# Mutations at the interface of a minibinder with 3,4-dihydroxy-2-butanone 4-phosphate synthase

The binder covered a surface of 3,4-dihydroxy-2-butanone 4-phosphate synthase, from Pseudomonadota, made mostly of loops, where hydrophobic side chains lay among exposed backbone groups. Two helices of the 90-residue minibinder supplied the contacts.

Target sequence: MENKENFLNQFACIKEIIEDIRLGKMVIIVDGEDRENEGDLMIAAEKIKPEDINFMLQYARGLMCLTLTQKRCKLLGIPLMVDKKEFDHETYFTVTIEAAKGVGTGSSVKDRARTIRTAVAIDARPKDLKQPGHVFPLMAKEGGVLTRPGHTEAGCDLTRLAGLRSAAVIVEILNQNGEMASRDELFKFASEHQLKIATIADLIMYLQSNKENHV

Starting binder: QDNAEIAFALLRRAFRALKRLNKIKKTADEDRAKKISKLIKEILALIMKMLQVIQQIEASGDDDDDDDLIEKLEEIIEELEEVIEEAEKQ

All structures and mutation effects were computed, and none was measured. Each design was compared with the parent sequence, the best binder up to that point.

## The edge near target Glu86

The first mutation, Lys25His, replaced a helix 1 lysine that formed a salt bridge with target Glu86. The predicted effect was neutral, and the lysine was kept. Histidine packed on and hydrogen-bonded to the same glutamate, apparently an adequate substitute.

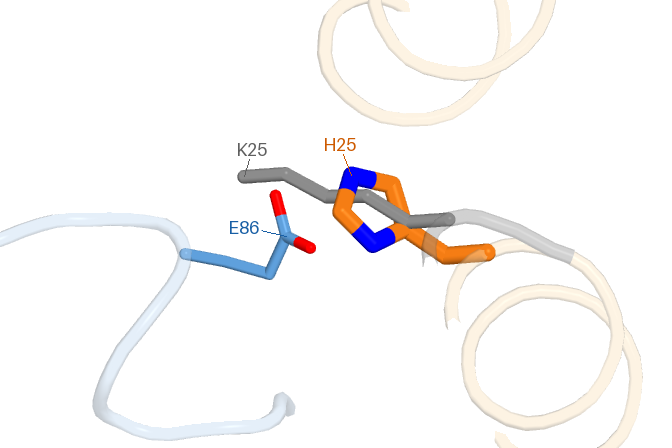
Lys25His beside target Glu86, with the old side chain gray, the new one orange and the target blue. Dashes in these pictures mark polar contacts in a single prediction; the description keeps to bonds found in a majority of the models.

Ser37His, on helix 2, changed another hydrogen-bond partner of target Glu86. This design ranked about the same and was set aside. Histidine rested against target Phe87 instead, suggesting that the serine's bond was dispensable.

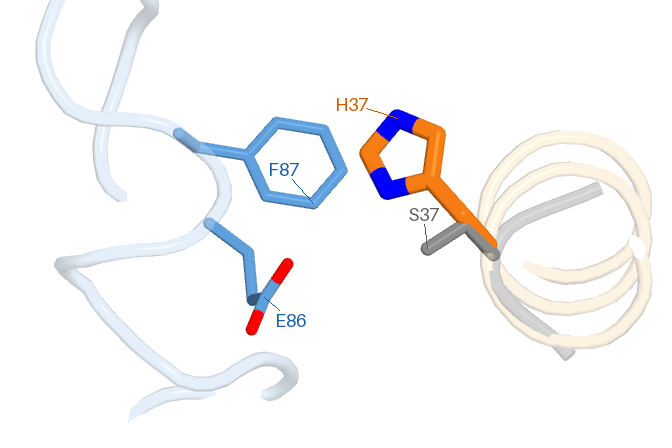
Ser37His with target Glu86 and Phe87.

## The loops around target Leu63 and Thr96

Gln55Glu altered a helix 2 residue that lay against target Leu57, Leu63 and Met64 and hydrogen-bonded to the backbone of Gly62 and Met64. Predicted affinity fell sharply. Glutamate gained a salt bridge to target Arg112 but lost the Gly62 bond and Met64 packing. A carboxylate cannot donate hydrogen bonds as an amide does, and was probably costly to bury here.

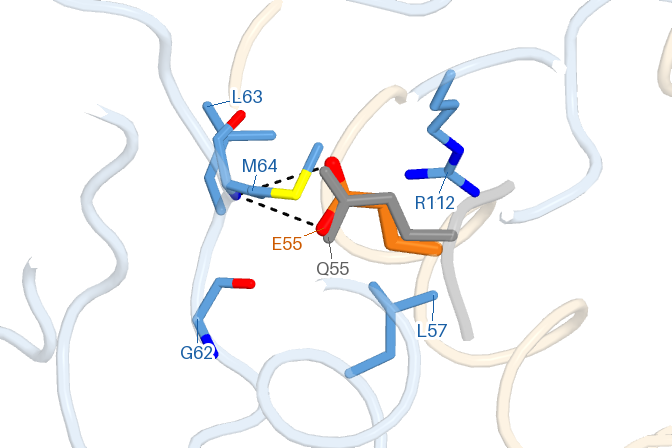
Gln55Glu with target Leu57, Gly62, Leu63, Met64 and Arg112.

Phe15Tyr added a hydroxyl to a helix 1 ring that contacted target Met81, Val95, Thr96 and Pro132. The result was a predicted gain, and this design became the parent sequence. Tyrosine kept most of the packing and hydrogen-bonded to both the backbone and side chain of target Thr96, the likely source of the improvement.

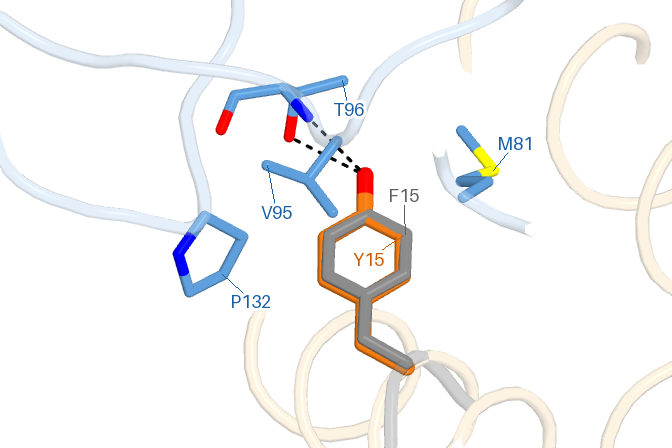
Phe15Tyr with target Met81, Val95, Thr96 and Pro132.

Glu58Ser shortened a helix 2 side chain that rested on target Ser107 and Ser108. It ranked worse. Serine hydrogen-bonded to target Arg112, but that packing disappeared and binder Gln55 lost some contacts, so the longer side chain may have helped seat this end of the helix.

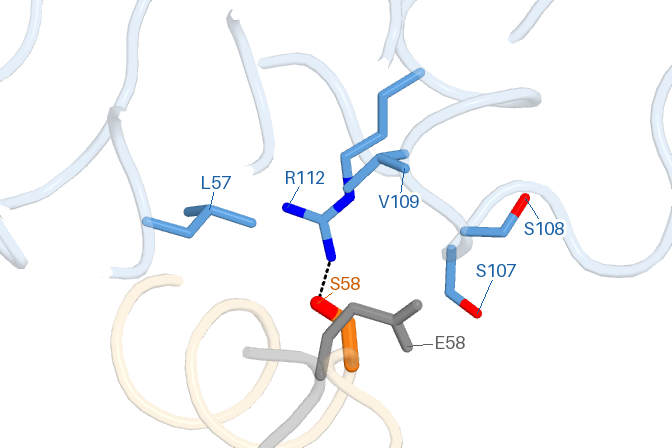
Glu58Ser with target Ser107, Ser108 and Arg112.

Ile47Thr, Met48Pro and Ile54Leu were combined on helix 2. Ile47 had contacted target Met81, Met48 had covered target Leu63, Phe93 and Phe136, and Ile54 had only grazed the surface. The predicted loss was large, and none of the new residues made substantial contact. Proline could have distorted the helix, although no mutation was tested alone.

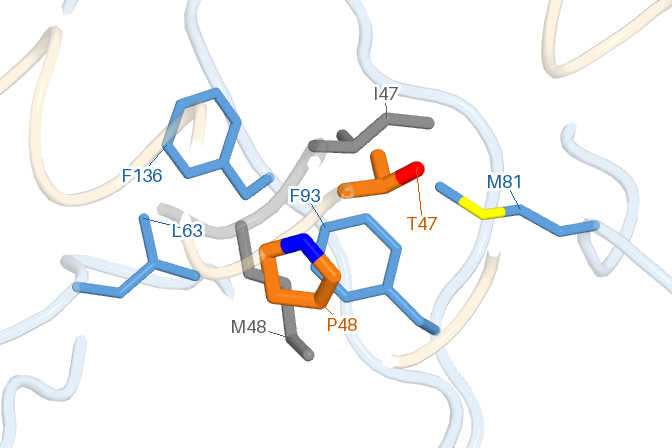
Met48Pro and Ile47Thr with target Leu63, Met81, Phe93 and Phe136.

Gln55Tyr placed an aromatic ring where glutamine bonded to the backbone of target Gly62 and Met64. The predicted effect was strongly negative. Tyrosine reached target Arg112 and the His134 backbone but lost both original bonds, suggesting that it was too bulky to fit as glutamine had.

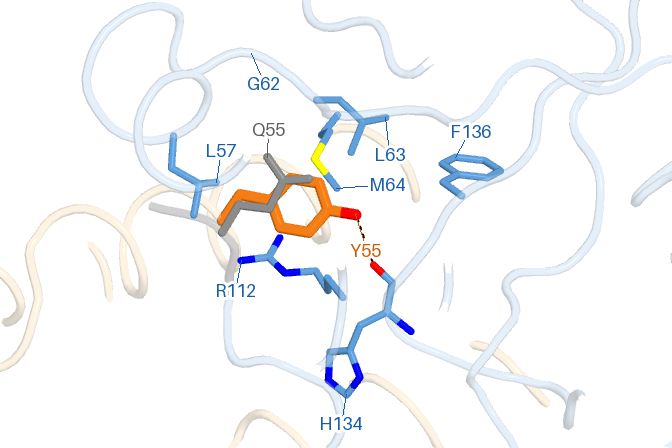
Gln55Tyr with target Gly62, Met64, Arg112 and His134.

Ala59Lys lengthened a small helix 2 residue that touched target Leu57. Predicted affinity fell. Lysine lay against target Gln58 instead, probably a poor exchange for a close hydrophobic contact.

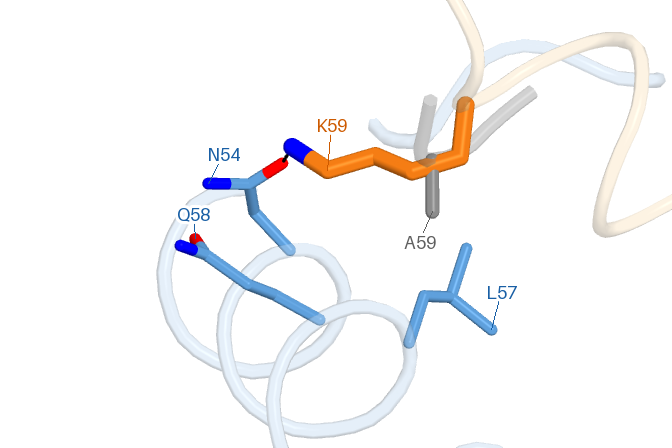
Ala59Lys with target Leu57 and Gln58.

Met48Leu introduced a branched side chain over target Leu63, Phe93 and Phe136. This gave a predicted loss. Leucine retained only Phe93, so methionine's reach and flexibility seemed to matter beyond hydrophobicity alone.

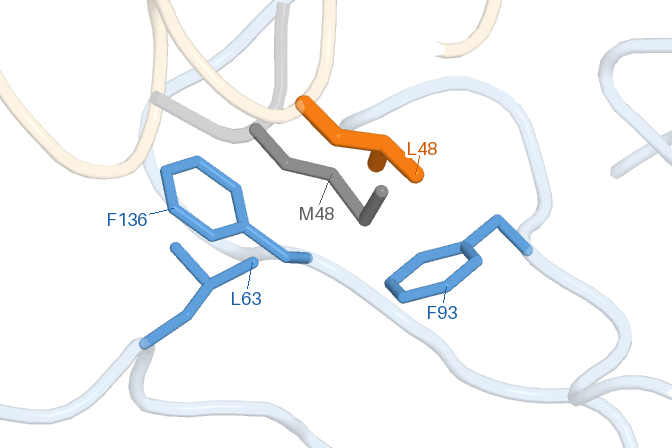
Met48Leu with target Leu63, Phe93 and Phe136.

Gln55Asp put a short acid in place of the amide beside target Leu57 and the Gly62–Met64 loop. The design ranked worse. Aspartate kept the Met64 backbone bond and formed a salt bridge with target Arg112, but lost the Gly62 bond and packed only on Leu57. Again, charge pairing apparently failed to compensate; the contacts did not explain why aspartate cost less than glutamate.

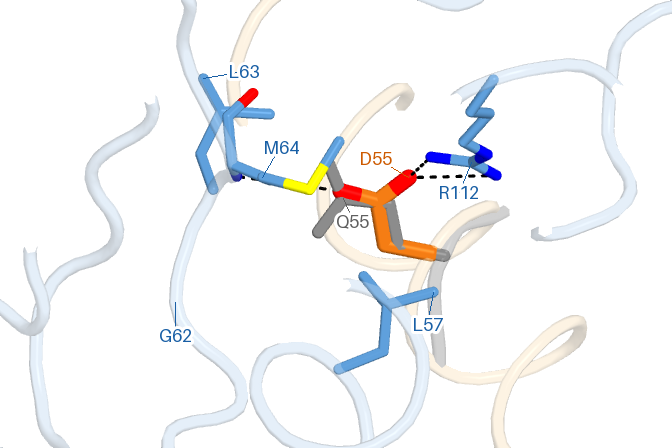
Gln55Asp with target Leu57, Gly62, Leu63, Met64 and Arg112.

Gln55Arg brought a long, positive side chain to the same loop contacts. Predicted affinity dropped steeply, and the binder could not be placed reliably on the target. Crowding and repulsion from target Arg112 were plausible causes.

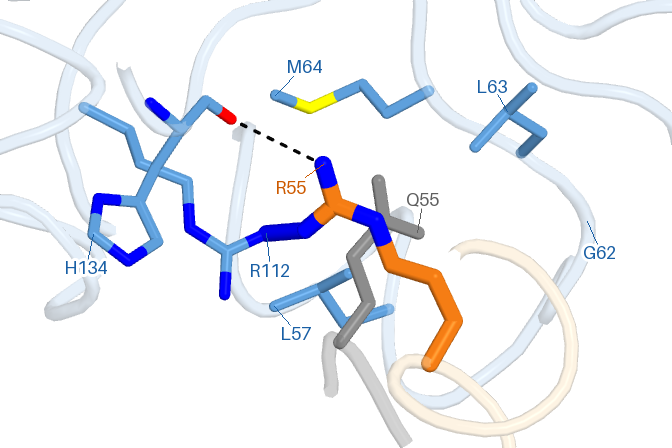
Gln55Arg with target Leu57, Leu63, Met64 and Arg112.

## The patch around target Met81

Tyr15Phe, Lys41Val and Ile47Met together changed the ring bonded to target Thr96, a helix 2 lysine marginally touching target Glu86, and a contact with target Met81. The combination ranked far worse. Phenylalanine lost the Thr96 hydrogen bonds, valine made no stable contact, and methionine still reached Met81. Reversing the earlier gain probably contributed, but the other mutations' shares were unresolved.

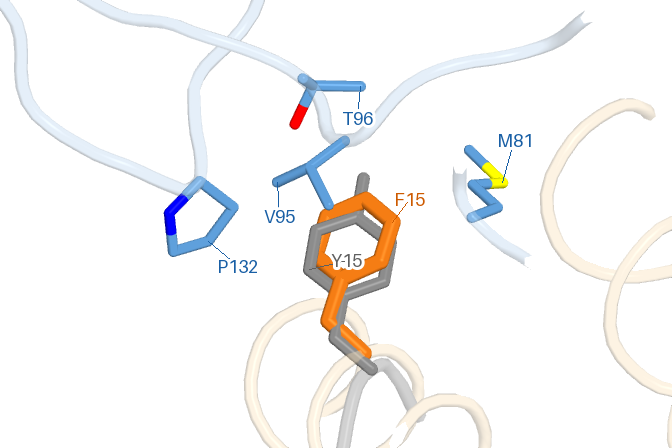
Tyr15Phe with target Met81, Val95, Thr96 and Pro132.

Leu18Phe enlarged a helix 1 residue lying on target Met81 and Val82. Predicted affinity was essentially unchanged, and leucine stayed. The ring kept both partners while binder Asn22 and Ile47 lost packing, so the extra bulk may only have redistributed contact.

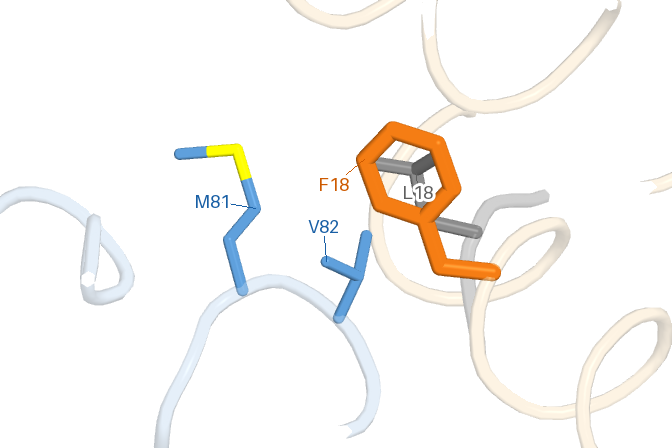
Leu18Phe with target Met81 and Val82.

## The loop at target Arg61

Gln52His replaced a helix 2 residue that hydrogen-bonded to the backbone of target Arg61 and packed on Gly62 and Leu63. Predicted affinity rose, and the mutation joined Tyr15 in the parent sequence. Histidine made the same contacts, which left the gain unexplained, though a more rigid ring might have fitted the loop better.

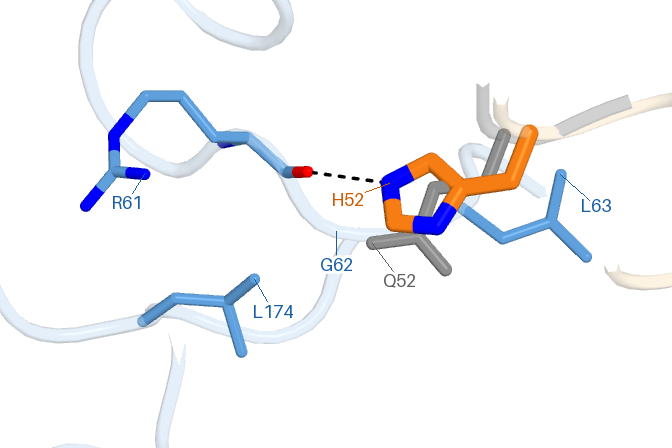
Gln52His with target Arg61, Gly62 and Leu63.

## From target Val82 to His134

Ser37Thr added a methyl group to a residue that by then only brushed target Glu86. The predicted effect was neutral, and serine was retained. Threonine made no persistent contact, consistent with a peripheral position.

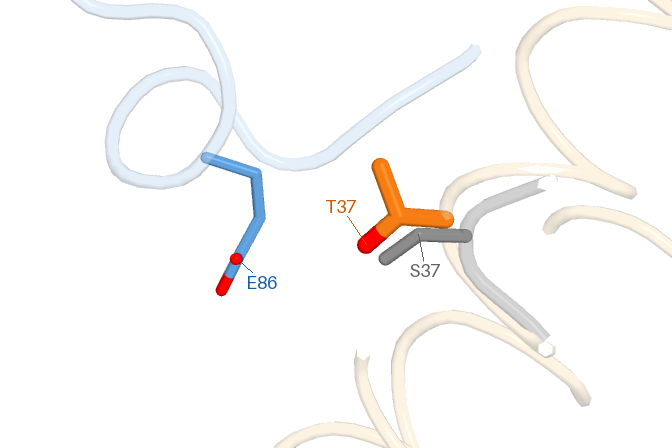
Ser37Thr near target Glu86.

Asn22Gln extended a helix 1 amide that rested on target Val82 and Asp83. The design ranked level with the parent sequence and was not adopted. Glutamine hydrogen-bonded to the Asp83 backbone, a benefit perhaps offset by binder Ile40 losing contact with target Val82 and Glu86.

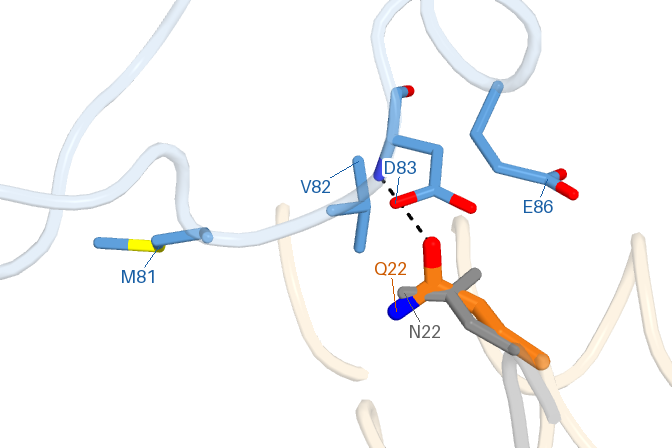
Asn22Gln with target Val82, Asp83 and Glu86.

Phe8Ile, Leu11Gln and Asn22Gln were then combined on helix 1. Phe8 had covered target Pro132, Gly133 and His134, Leu11 had touched Pro132, and Asn22 had lain on Val82 and Asp83. The outcome was a predicted gain, and all three were kept.

Ile8 preserved the packing, and Gln22 again bonded to the Asp83 backbone. Gln11 stayed on target Pro132 and added hydrogen bonds to Thr96 and the Gly133 backbone. The backbone of binder Ala4 also bonded to target His134, while binder Gln55 lost its bond to target Gly62. Since Asn22Gln alone had been neutral, the gain probably involved positions 8 and 11, whose effects were not separated.

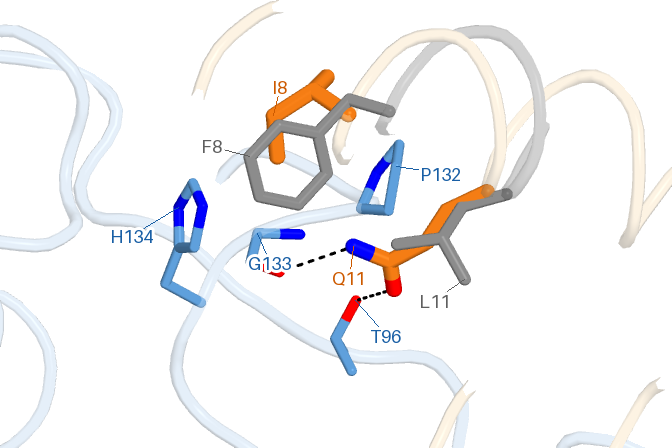
Phe8Ile and Leu11Gln with target Thr96, Pro132, Gly133 and His134.

## What the predictions favored

The best design carried Phe8Ile, Leu11Gln, Phe15Tyr, Asn22Gln and Gln52His. It ranked far better than the starting binder, and its interface was predicted with confidence.

Final binder: QDNAEIAIALQRRAYRALKRLQKIKKTADEDRAKKISKLIKEILALIMKMLHVIQQIEASGDDDDDDDLIEKLEEIIEELEEVIEEAEKQ

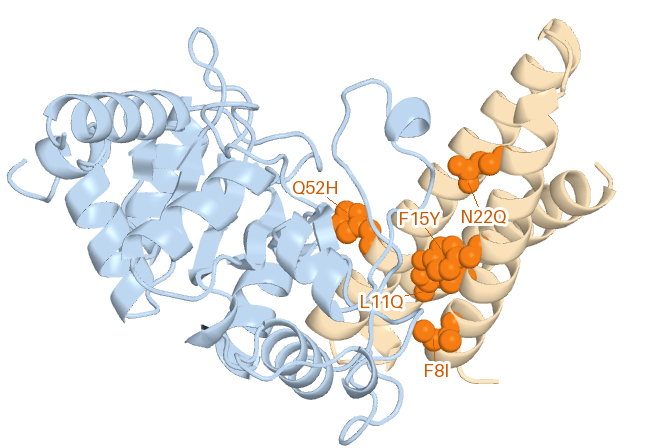
The final complex, with the target pale blue, the binder pale orange and side chains that differ from the start as orange spheres.

The predictions favored side chains that combined packing with hydrogen bonds to the target's loops. On binder helix 1, that meant tyrosine at 15 against target Thr96 and, less certainly, glutamine at 11 accompanied by isoleucine at 8. Position 18 accepted leucine or phenylalanine, and positions 22 and 25 tolerated the polar substitutions tried.

On binder helix 2, they favored flexible methionine at 48 over the target's hydrophobic patch, histidine at 52 against the Arg61 backbone, and neutral glutamine at 55 against the Met64 backbone, followed by glutamate at 58 and a small residue at 59. Position 37 mattered little.

The changes to avoid were charge or bulk at binder position 55, leucine and probably proline at 48, serine at 58 and lysine at 59. New bonds to target Arg112 did not make up for lost fit in any of these predictions.